The target is an XRE-family transcriptional regulator from Thermoanaerobacter, possibly just one domain of it: MDGFYSDLEAFGEELKNIRKSLGLSQSDVTEQVFISRDTLRKFENGKVIPKQETLDLLSHLYECKSIASSSHSQTRGTVPFI

The starting binder is this nanobody, numbered sequentially along its chain: QVQLVESGGGLVQPGGSLRLSCAASGISFRYFFAGWYRQAPGKQRELVARSLSERLTIYADSVKGRFTISRDNDKSTVYLQMNSLKPEDTAVYYCNIFYFSEDDDSIRASWGQGTQVTVSS

Backbone model:
């Protein structure tokens, strides 16, 4: 197998793994962040470099979802606005 | 370029604790995903813990409840607190950071050289 991985491809895989570990579909993400599912897929496959602004929005979303999932006083899928 | 210096590894008995540190230095260290990976002899490198932010942390199932990743943004340092260590945790531990480099407008990865953790009586 003659494959190589760029830093961008490795980053995309990490981003995908974070989303999956939070139980989110690509659609769950794109409903909260103004990008298309195709664009998110390209980020996660290392085809397109996300702008810092977009990374900040994704990080914020994933942080909120992680906090909600760790609290027993909140149900999964219902996230209070902060 | 961001450079990573790992420390804190060593030999410890089962049930013991170690704290790994990964100090980052560089010319434009703004925002980063950070992770700790490990590689045992004869095995593939595997994710141990990943931090996207102070509150967004994800762990391999084998270490949940025992390991804690944290960061100190003022010191540009990422930590891995390892408690209740088991012989199965014996590996070389690597820290990894992804960051956006404005100098070449790209995502860059940086890896530490690795620090040995050995859990044996």
């Amino acid at each position: 197998m003659d494959g190589f991985y760029s830093d961008l491809e490795a980053f995309g895989e990490e981003l995908k793994n974070i989303r999956k570990s939070l139980g989110l579909s690509q659609s769950d993400v794109t409903e909260q962040v103004f990008i298309s599912r195709d664009t998110l897929r390209k980020f996660e496959n290392g085809k397109v470099i996300p702008k810092q602004e977009t990374l900040d929005l994704l990080s914020h979303l994933y942080e909120c979802k992680s906090i909600a999932s760790s609290s027993h006083s909140q149900t999964r899928g219902t996230v209070p606005f902060i | 370029q961001v450079q990573l210096v790992e420390s804190g590894g060593g030999l410890v008995q089962p049930g013991g604790s170690l704290r790994l540190s990964c100090a980052a230095s560089g010319i434009s260290f703004r925002y980063f995903f950070a992770g700790w990976y490990r590689q045992a002899p004869g095995k593939q490198r595997e994710l141990v813990a990943r931090s996207l932010s102070e509150r967004l942390t994800i762990y391999a199932d084998s270490v949940k409840g025992r390991f804690t990743i944290s960061r100190d943004n003022d010191k540009s340092t990422v930590y891995l607190q390892m408690n209740s260590l088991k012989p199965e945790d014996t590996a070389v531990y690597y820290c990894n950071i992804f960051y956006f480099s404005e100098d070449d407008d790209s995502i860059r990865a940086s890896w530490g050289q690795g620090t040995q953790v050995t859990v044996s009586s």

Every structure and every effect on binding described here is inferred by computation, not observed in an experiment.

We begin with Phe33→Ile in the binder's CDR1 and Phe100→Arg in CDR3, a variant predicted to enhance affinity. Phe33 lies against the target's Phe11, Leu15 and Ile18, and the smaller isoleucine keeps only Phe11. Phe100 merely grazes the target's Ile49 and Gln52, whereas arginine hydrogen-bonds to the Pro50 backbone and to Gln52. A long hydrogen-bond donor plausibly suits this polar spot, though the swaps share the credit. Both carry forward into the current lead.

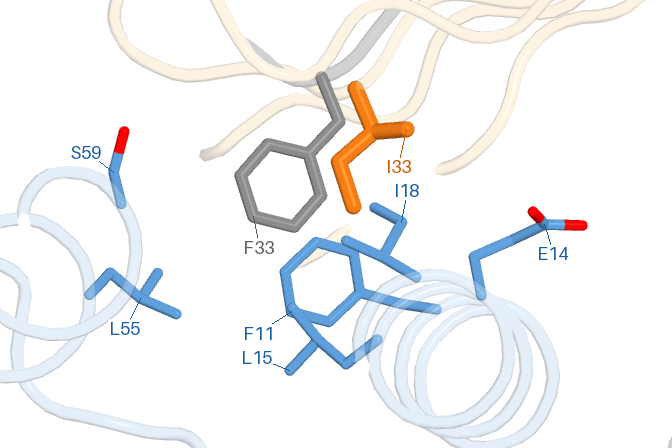
Phe33→Ile near the target's Phe11, Leu15 and Ile18, with the old side chain gray, the new one orange and target residues blue. The close-ups each come from a single predicted structure, whose polar contacts are dashed; the discussion ignores those that don't recur across predictions.

Next comes Arg55→Lys in CDR2, and the predicted direction for binding is flat. Arginine rests against the target's Glu63, while lysine only brushes Glu63 and Ile82. Elsewhere, the binder's Phe32 picks up the target's Phe11, Gln52 and Leu55. These changes may offset each other, or position 55 may simply matter little. The current lead stays.

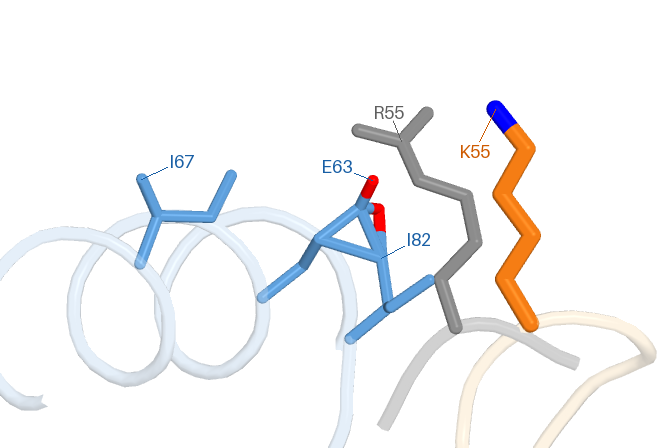
Arg55→Lys with the target's Glu63, Ile67 and Ile82.

If we made Leu52→Tyr in CDR2 and Asp104→Val in CDR3, binding would probably be about the same. Tyrosine keeps leucine's contact with the target's Ile18 and adds a hydrogen bond to Glu14. The binder shifts, and its Arg50 settles against Glu14 too. Position 104 has no lasting contact either way. The added contacts bring no predicted benefit, and we keep neither swap.

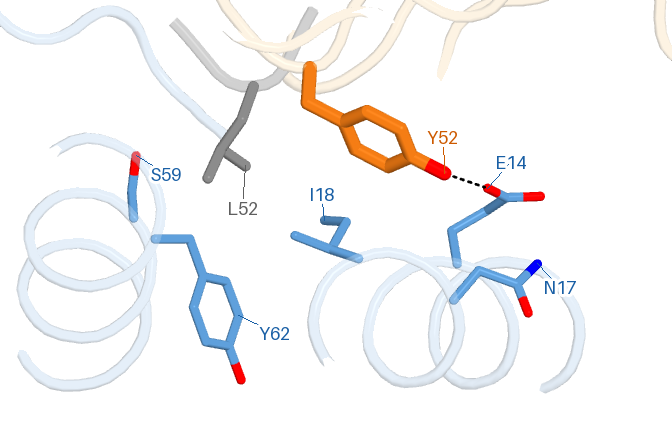
Leu52→Tyr with the target's Glu14, Ile18 and Tyr62.

The variant with Ile33→Thr in CDR1 and Asn96→Met at the base of CDR3 is predicted to lower affinity. Threonine, smaller and more polar, loses isoleucine's hold on the target's Phe11, and position 96 stays clear of the target. The binder's Phe32 gains Phe11 and Leu55, but its Ala109 no longer nestles against Asp7. Lost hydrophobic contact at 33 is a reasonable suspect, although Met96 could act indirectly.

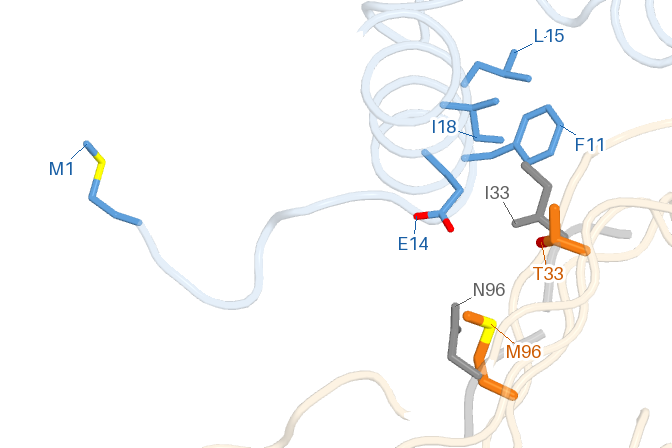
Ile33→Thr and Asn96→Met with the target's Phe11, Glu14 and Ile18.

Now take Ile107→Leu and Ala109→Asn, both in CDR3. Predicted binding heads sharply downward. In the current lead, Ile107 sits against the target's Leu8 and Phe11, while Ala109 touches Asp7 and hydrogen-bonds to it through the backbone. The variant cannot be placed reliably, so we have no new contacts to read. This stretch may be sensitive to side-chain shape or polarity, but we cannot single out either swap.

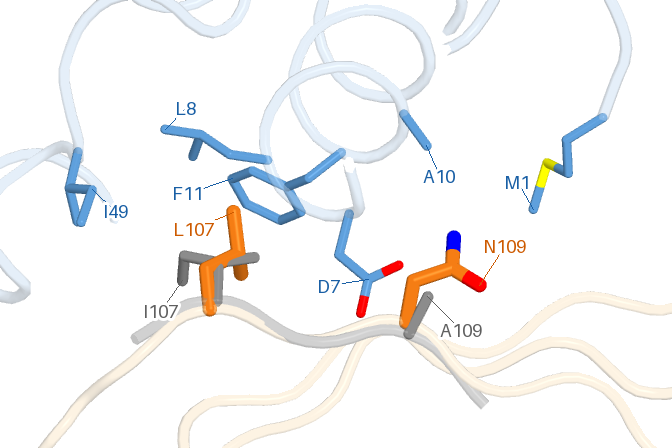
Ile107→Leu and Ala109→Asn, laid onto the earlier design's pose, with the target's Asp7, Leu8 and Phe11.

With Leu56→Val in CDR2 and Asn96→Glu in CDR3, binding would probably be compromised. Valine keeps leucine's contacts with the target's Tyr62 and Glu63. Glutamate, however, brings a negative charge close to the target's Glu14, where asparagine made no contact. The binder moves, its Phe32 meeting Leu55 and its Ile33 meeting Glu14. Repulsion between the glutamates is the natural inference, though the shorter valine may contribute.

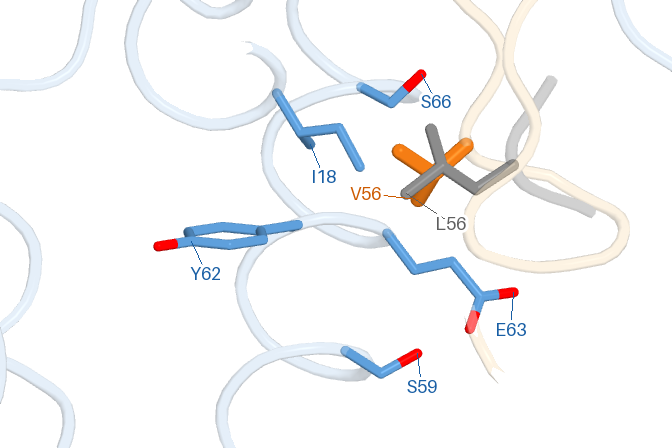
Leu56→Val with the target's Tyr62, Glu63 and Ser66.

Arg50→Phe, alone in CDR2, comes out as affinity-lowering in the prediction. Arginine forms a salt bridge with the target's Glu14 and leans on Ile18. Phenylalanine touches both residues but cannot pair with the charge, and the binder changes position. The cost could come from the lost salt bridge, from fitting a rigid ring beside a carboxylate, or from both.

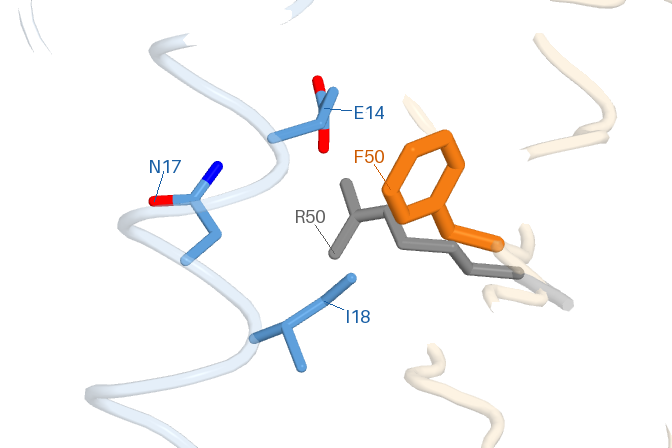
Arg50→Phe with the target's Glu14, Asn17 and Ile18.

For Ala109→Tyr in CDR3, the computed direction is downward. Tyrosine preserves the backbone hydrogen bond and the contact with the target's Asp7, and it also reaches Ala10. Those contacts do not explain the loss. Perhaps the ring is too bulky to sit comfortably here. We keep alanine.

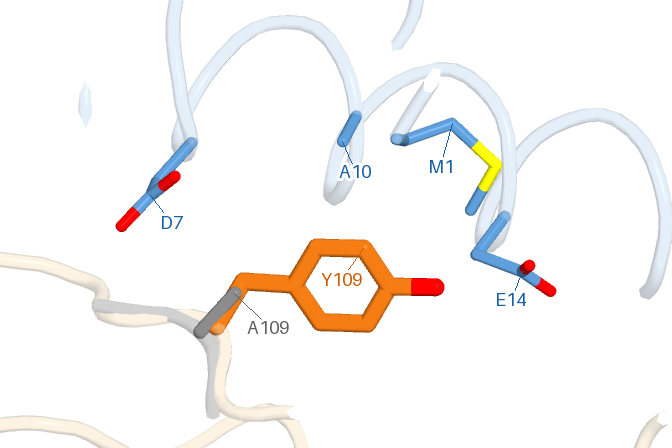
Ala109→Tyr with the target's Asp7, Ala10 and Glu14.

Suppose we combine Leu56→Met in CDR2 with Phe98→Leu in CDR3. Binding would probably be severely compromised. Leu56 normally meets the target's Tyr62 and Glu63, and Phe98 spreads across Ala10, Phe11 and Glu14. No dependable arrangement emerges for the variant. Removing a broad aromatic surface from the middle of the site could account for this, but the methionine is not tested separately.

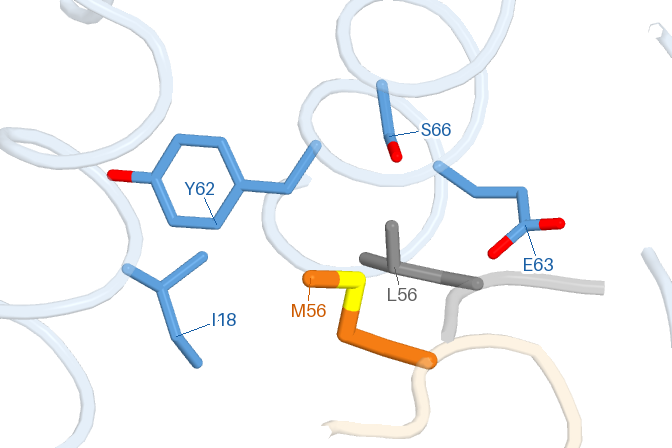
Leu56→Met with the target's Ile18, Tyr62 and Glu63.

Arg55→Ser in CDR2 is classed as preserving predicted affinity. Where arginine lies along the target's Glu63, serine hydrogen-bonds to it. Together with the lysine result, this suggests that position 55 needs neither length nor positive charge. The current lead is unchanged.

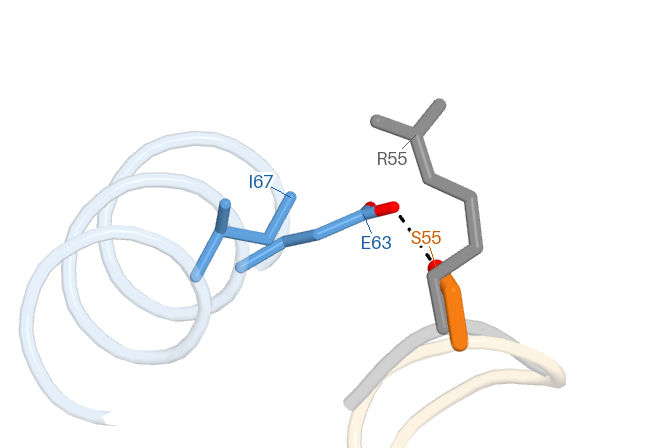
Arg55→Ser with the target's Glu63 and Ile67.

Then we have Tyr31→Arg in CDR1 with Arg100→Trp in CDR3, and the forecast for binding points steeply down. Tyr31 only skims the target's Gln52 and Asp56, while Arg100 hydrogen-bonds to Gln52 and the Pro50 backbone. The variant has no trustworthy placement. A rigid tryptophan is unlikely to reproduce arginine's bonds, which makes it the likelier cause, without clearing Arg31.

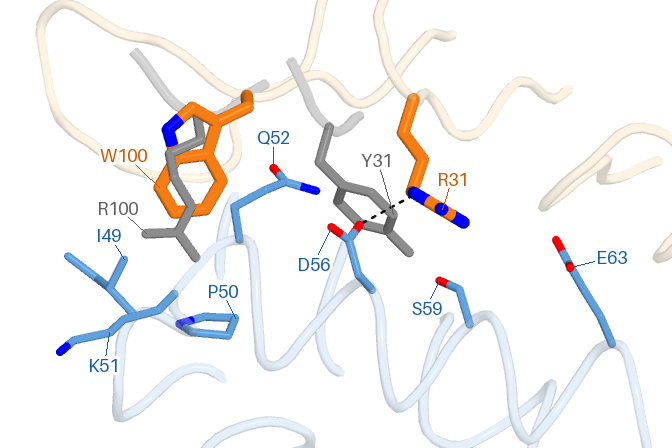
Tyr31→Arg and Arg100→Trp with the target's Pro50, Gln52 and Asp56.

Were we to make Arg50→Met and Leu56→Pro, both in CDR2, binding would likely be little affected. Methionine touches the target's Glu14 but gives up the salt bridge and Ile18. Proline keeps Tyr62 and trades Glu63 for Ile18, Leu22 and Ser66, while the binder's Ile33 gains Glu14. So the salt bridge appears dispensable in this setting, perhaps because the new contacts compensate or because methionine flexes where phenylalanine cannot. Neither swap is adopted.

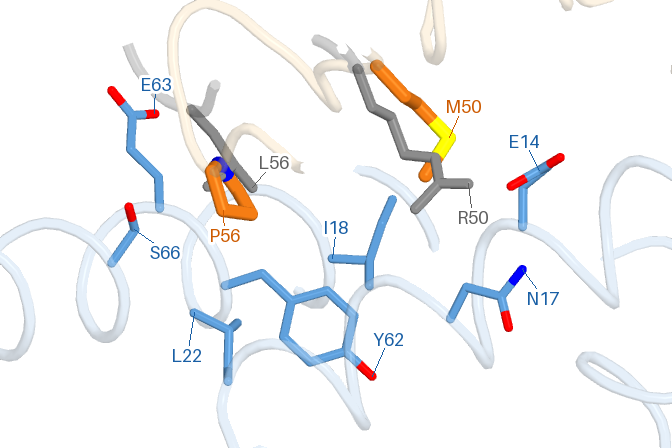
Arg50→Met and Leu56→Pro with the target's Glu14, Ile18, Leu22 and Tyr62.

The pairing of Leu52→Ile in CDR2 and Arg100→His in CDR3 is predicted to reduce affinity. Position 52 leaves the target's Ile18 for Phe11 and Leu55. Histidine gives up arginine's bonds to Pro50 and Gln52, instead bonding to the Ile49 backbone and touching Lys51. As the binder slides, its Arg50 finds Phe11 and its Ser53 and Leu56 find Ser59, but its Phe98 loses Ala10, Phe11 and Glu14. The new contacts seem a poor exchange for that central one.

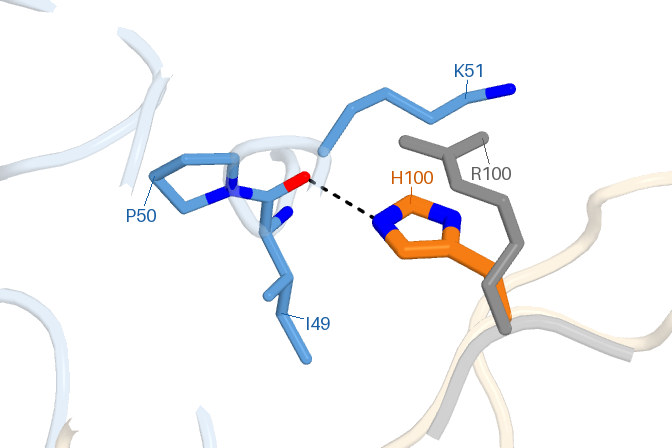
Arg100→His, with the old binder laid onto the new pose, near the target's Ile49, Pro50 and Lys51.

Turning to Phe32→Leu in CDR1, the predicted direction is upward. In the current lead, Phe32 has no consistent contact with the target. Leucine tucks against the target's Phe11 and Leu55, and the binder adjusts its position. Phenylalanine reaches these residues in some earlier variants without any predicted gain, so the smaller, branched side chain may simply fit this hydrophobic patch better. Leu32 joins the current lead.

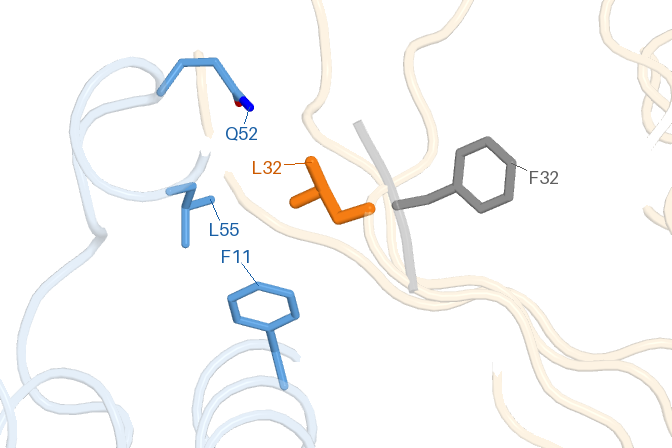
Phe32→Leu with the target's Phe11, Gln52 and Leu55.

If Leu52→Gly and Ile58→Leu were made in CDR2, binding would probably suffer. Leu52 now contacts the target's Ile18 and Ser59, and Ile58 contacts Ile18 and Ser21. The variant docks differently, with glycine only grazing Phe11 and Leu55, and Leu58 landing on Phe11 and Glu14. Both positions let go of Ile18, which suggests that hydrophobic cover there helps hold the binder's orientation.

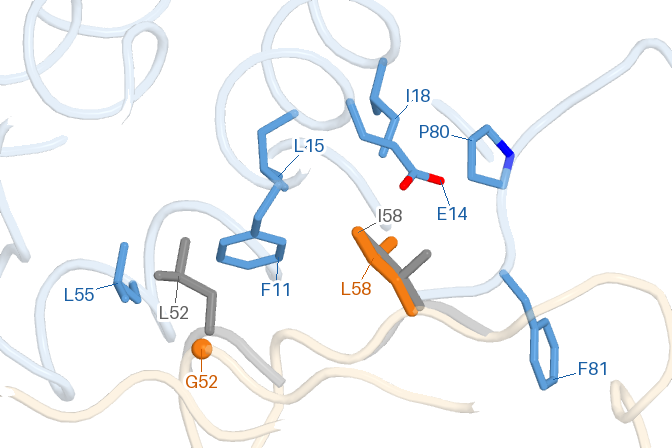
Leu52→Gly and Ile58→Leu, with the old binder laid onto the new pose, near the target's Phe11, Glu14, Ile18 and Leu55.

Ile58→Asn in CDR2 with Arg100→Glu in CDR3 is predicted to be strongly affinity-lowering. The model finds no convincing way to seat this variant. Asparagine puts a polar group where isoleucine covered the target's Ile18, and glutamate cannot donate the hydrogen bonds that arginine gave to Pro50 and Gln52. Either change could be damaging, and we cannot separate them.

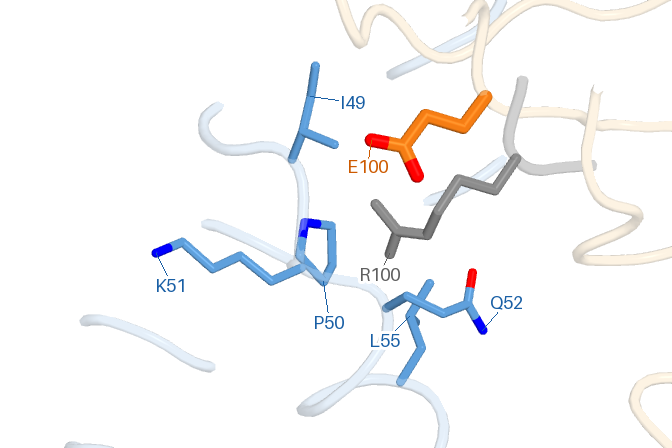
Arg100→Glu with the target's Pro50, Lys51 and Gln52.

Consider Arg55→Lys in CDR2 again, this time with Ala109→Val in CDR3. Computed binding moves upward. Lysine stays against the target's Glu63, but without the salt bridge that arginine makes in the current lead. Valine keeps alanine's backbone hydrogen bond and contact with Asp7. The contacts therefore do not explain the gain. Lysine alone was neutral earlier, which hints that valine adds a useful bit of bulk, but that comparison used a different background. Both swaps enter the current lead.

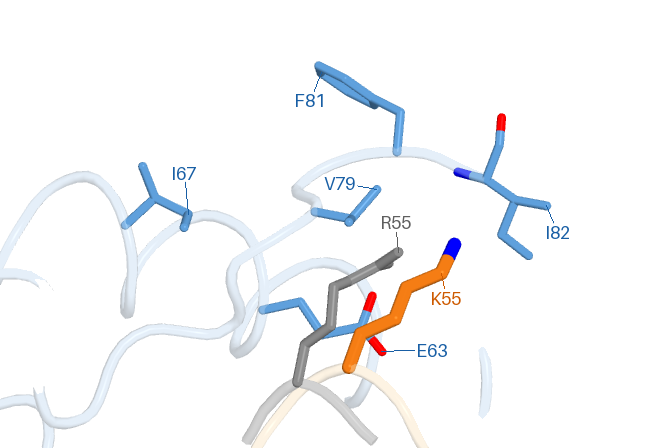
Arg55→Lys with the target's Glu63, Ile67 and Ile82.

If we tried Leu52→Tyr by itself on this lead, binding would probably be weakened. The CDR2 leucine now touches the target's Ile18, Ser59 and Tyr62. Tyrosine keeps Ile18 and hydrogen-bonds to Glu14, but abandons the other two, and the binder's Arg30 loses its salt bridge with Asp56. Earlier, alongside Asp104→Val, this swap made little difference, perhaps because leucine then had less to lose. We keep Leu52.

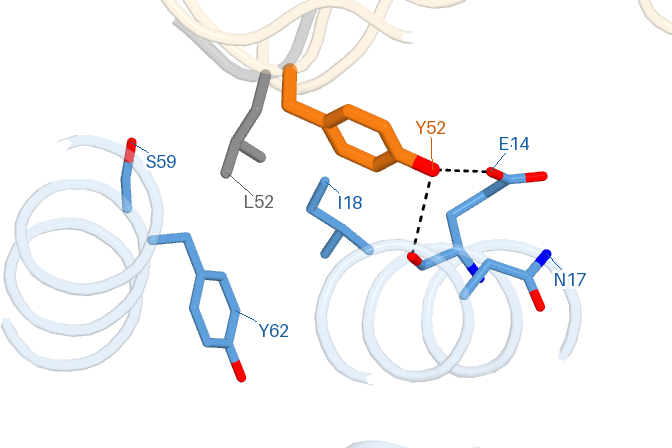
Leu52→Tyr with the target's Glu14, Ile18, Ser59 and Tyr62.

The best design overall carries Phe32→Leu, Phe33→Ile, Arg55→Lys, Phe100→Arg and Ala109→Val. It is predicted to bind far better than the starting nanobody, with moderate confidence in the modelled interface.

Here is its sequence: QVQLVESGGGLVQPGGSLRLSCAASGISFRYLIAGWYRQAPGKQRELVARSLSEKLTIYADSVKGRFTISRDNDKSTVYLQMNSLKPEDTAVYYCNIFYRSEDDDSIRVSWGQGTQVTVSS

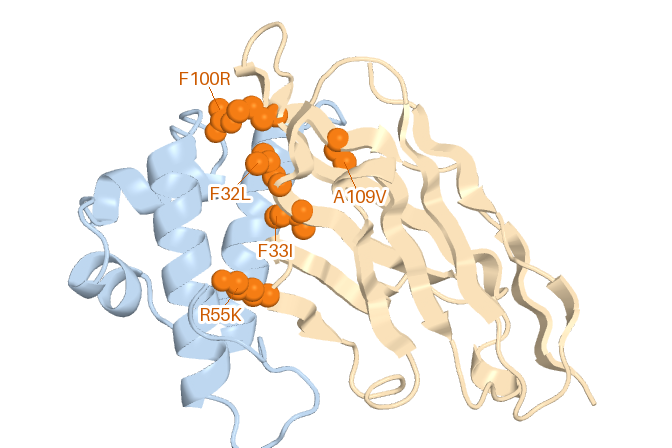
The whole final complex, with the target pale blue, the binder pale orange and side chains that differ from the start as orange spheres.

So what does this target want? The predictions favor hydrophobic cover over its helical surface. Around the target's Phe11, that comes from the binder's Leu32, Ile33, Phe98 and Ile107, with the clearest single-swap evidence for leucine at 32. Across the target's Ile18 and Tyr62, it comes from the aliphatic Leu52, Leu56 and Ile58.

Around that core, the predictions favor matched polar partners. The binder's Arg100 donates hydrogen bonds to the target's Pro50 backbone and Gln52, and every variant replacing it fares worse, though each carries a second swap. The target's Glu14 takes the binder's Arg50 and framework Tyr37, Asp56 takes Arg30, and Glu63 takes Ser53. Position 109 seems to suit a compact hydrophobic residue, with its backbone bonded to the target's Asp7, while position 55 accepts arginine, lysine or serine.

The predictions argue against aromatic rings at binder positions 50 and 109, and at 52 in the final design. More tentatively, they discourage negative charge near the target's Glu14, and shrinking the side chains that cover Phe11 and Ile18 to polar residues or glycine. Throughout, they favor keeping this arrangement intact over merely adding contacts.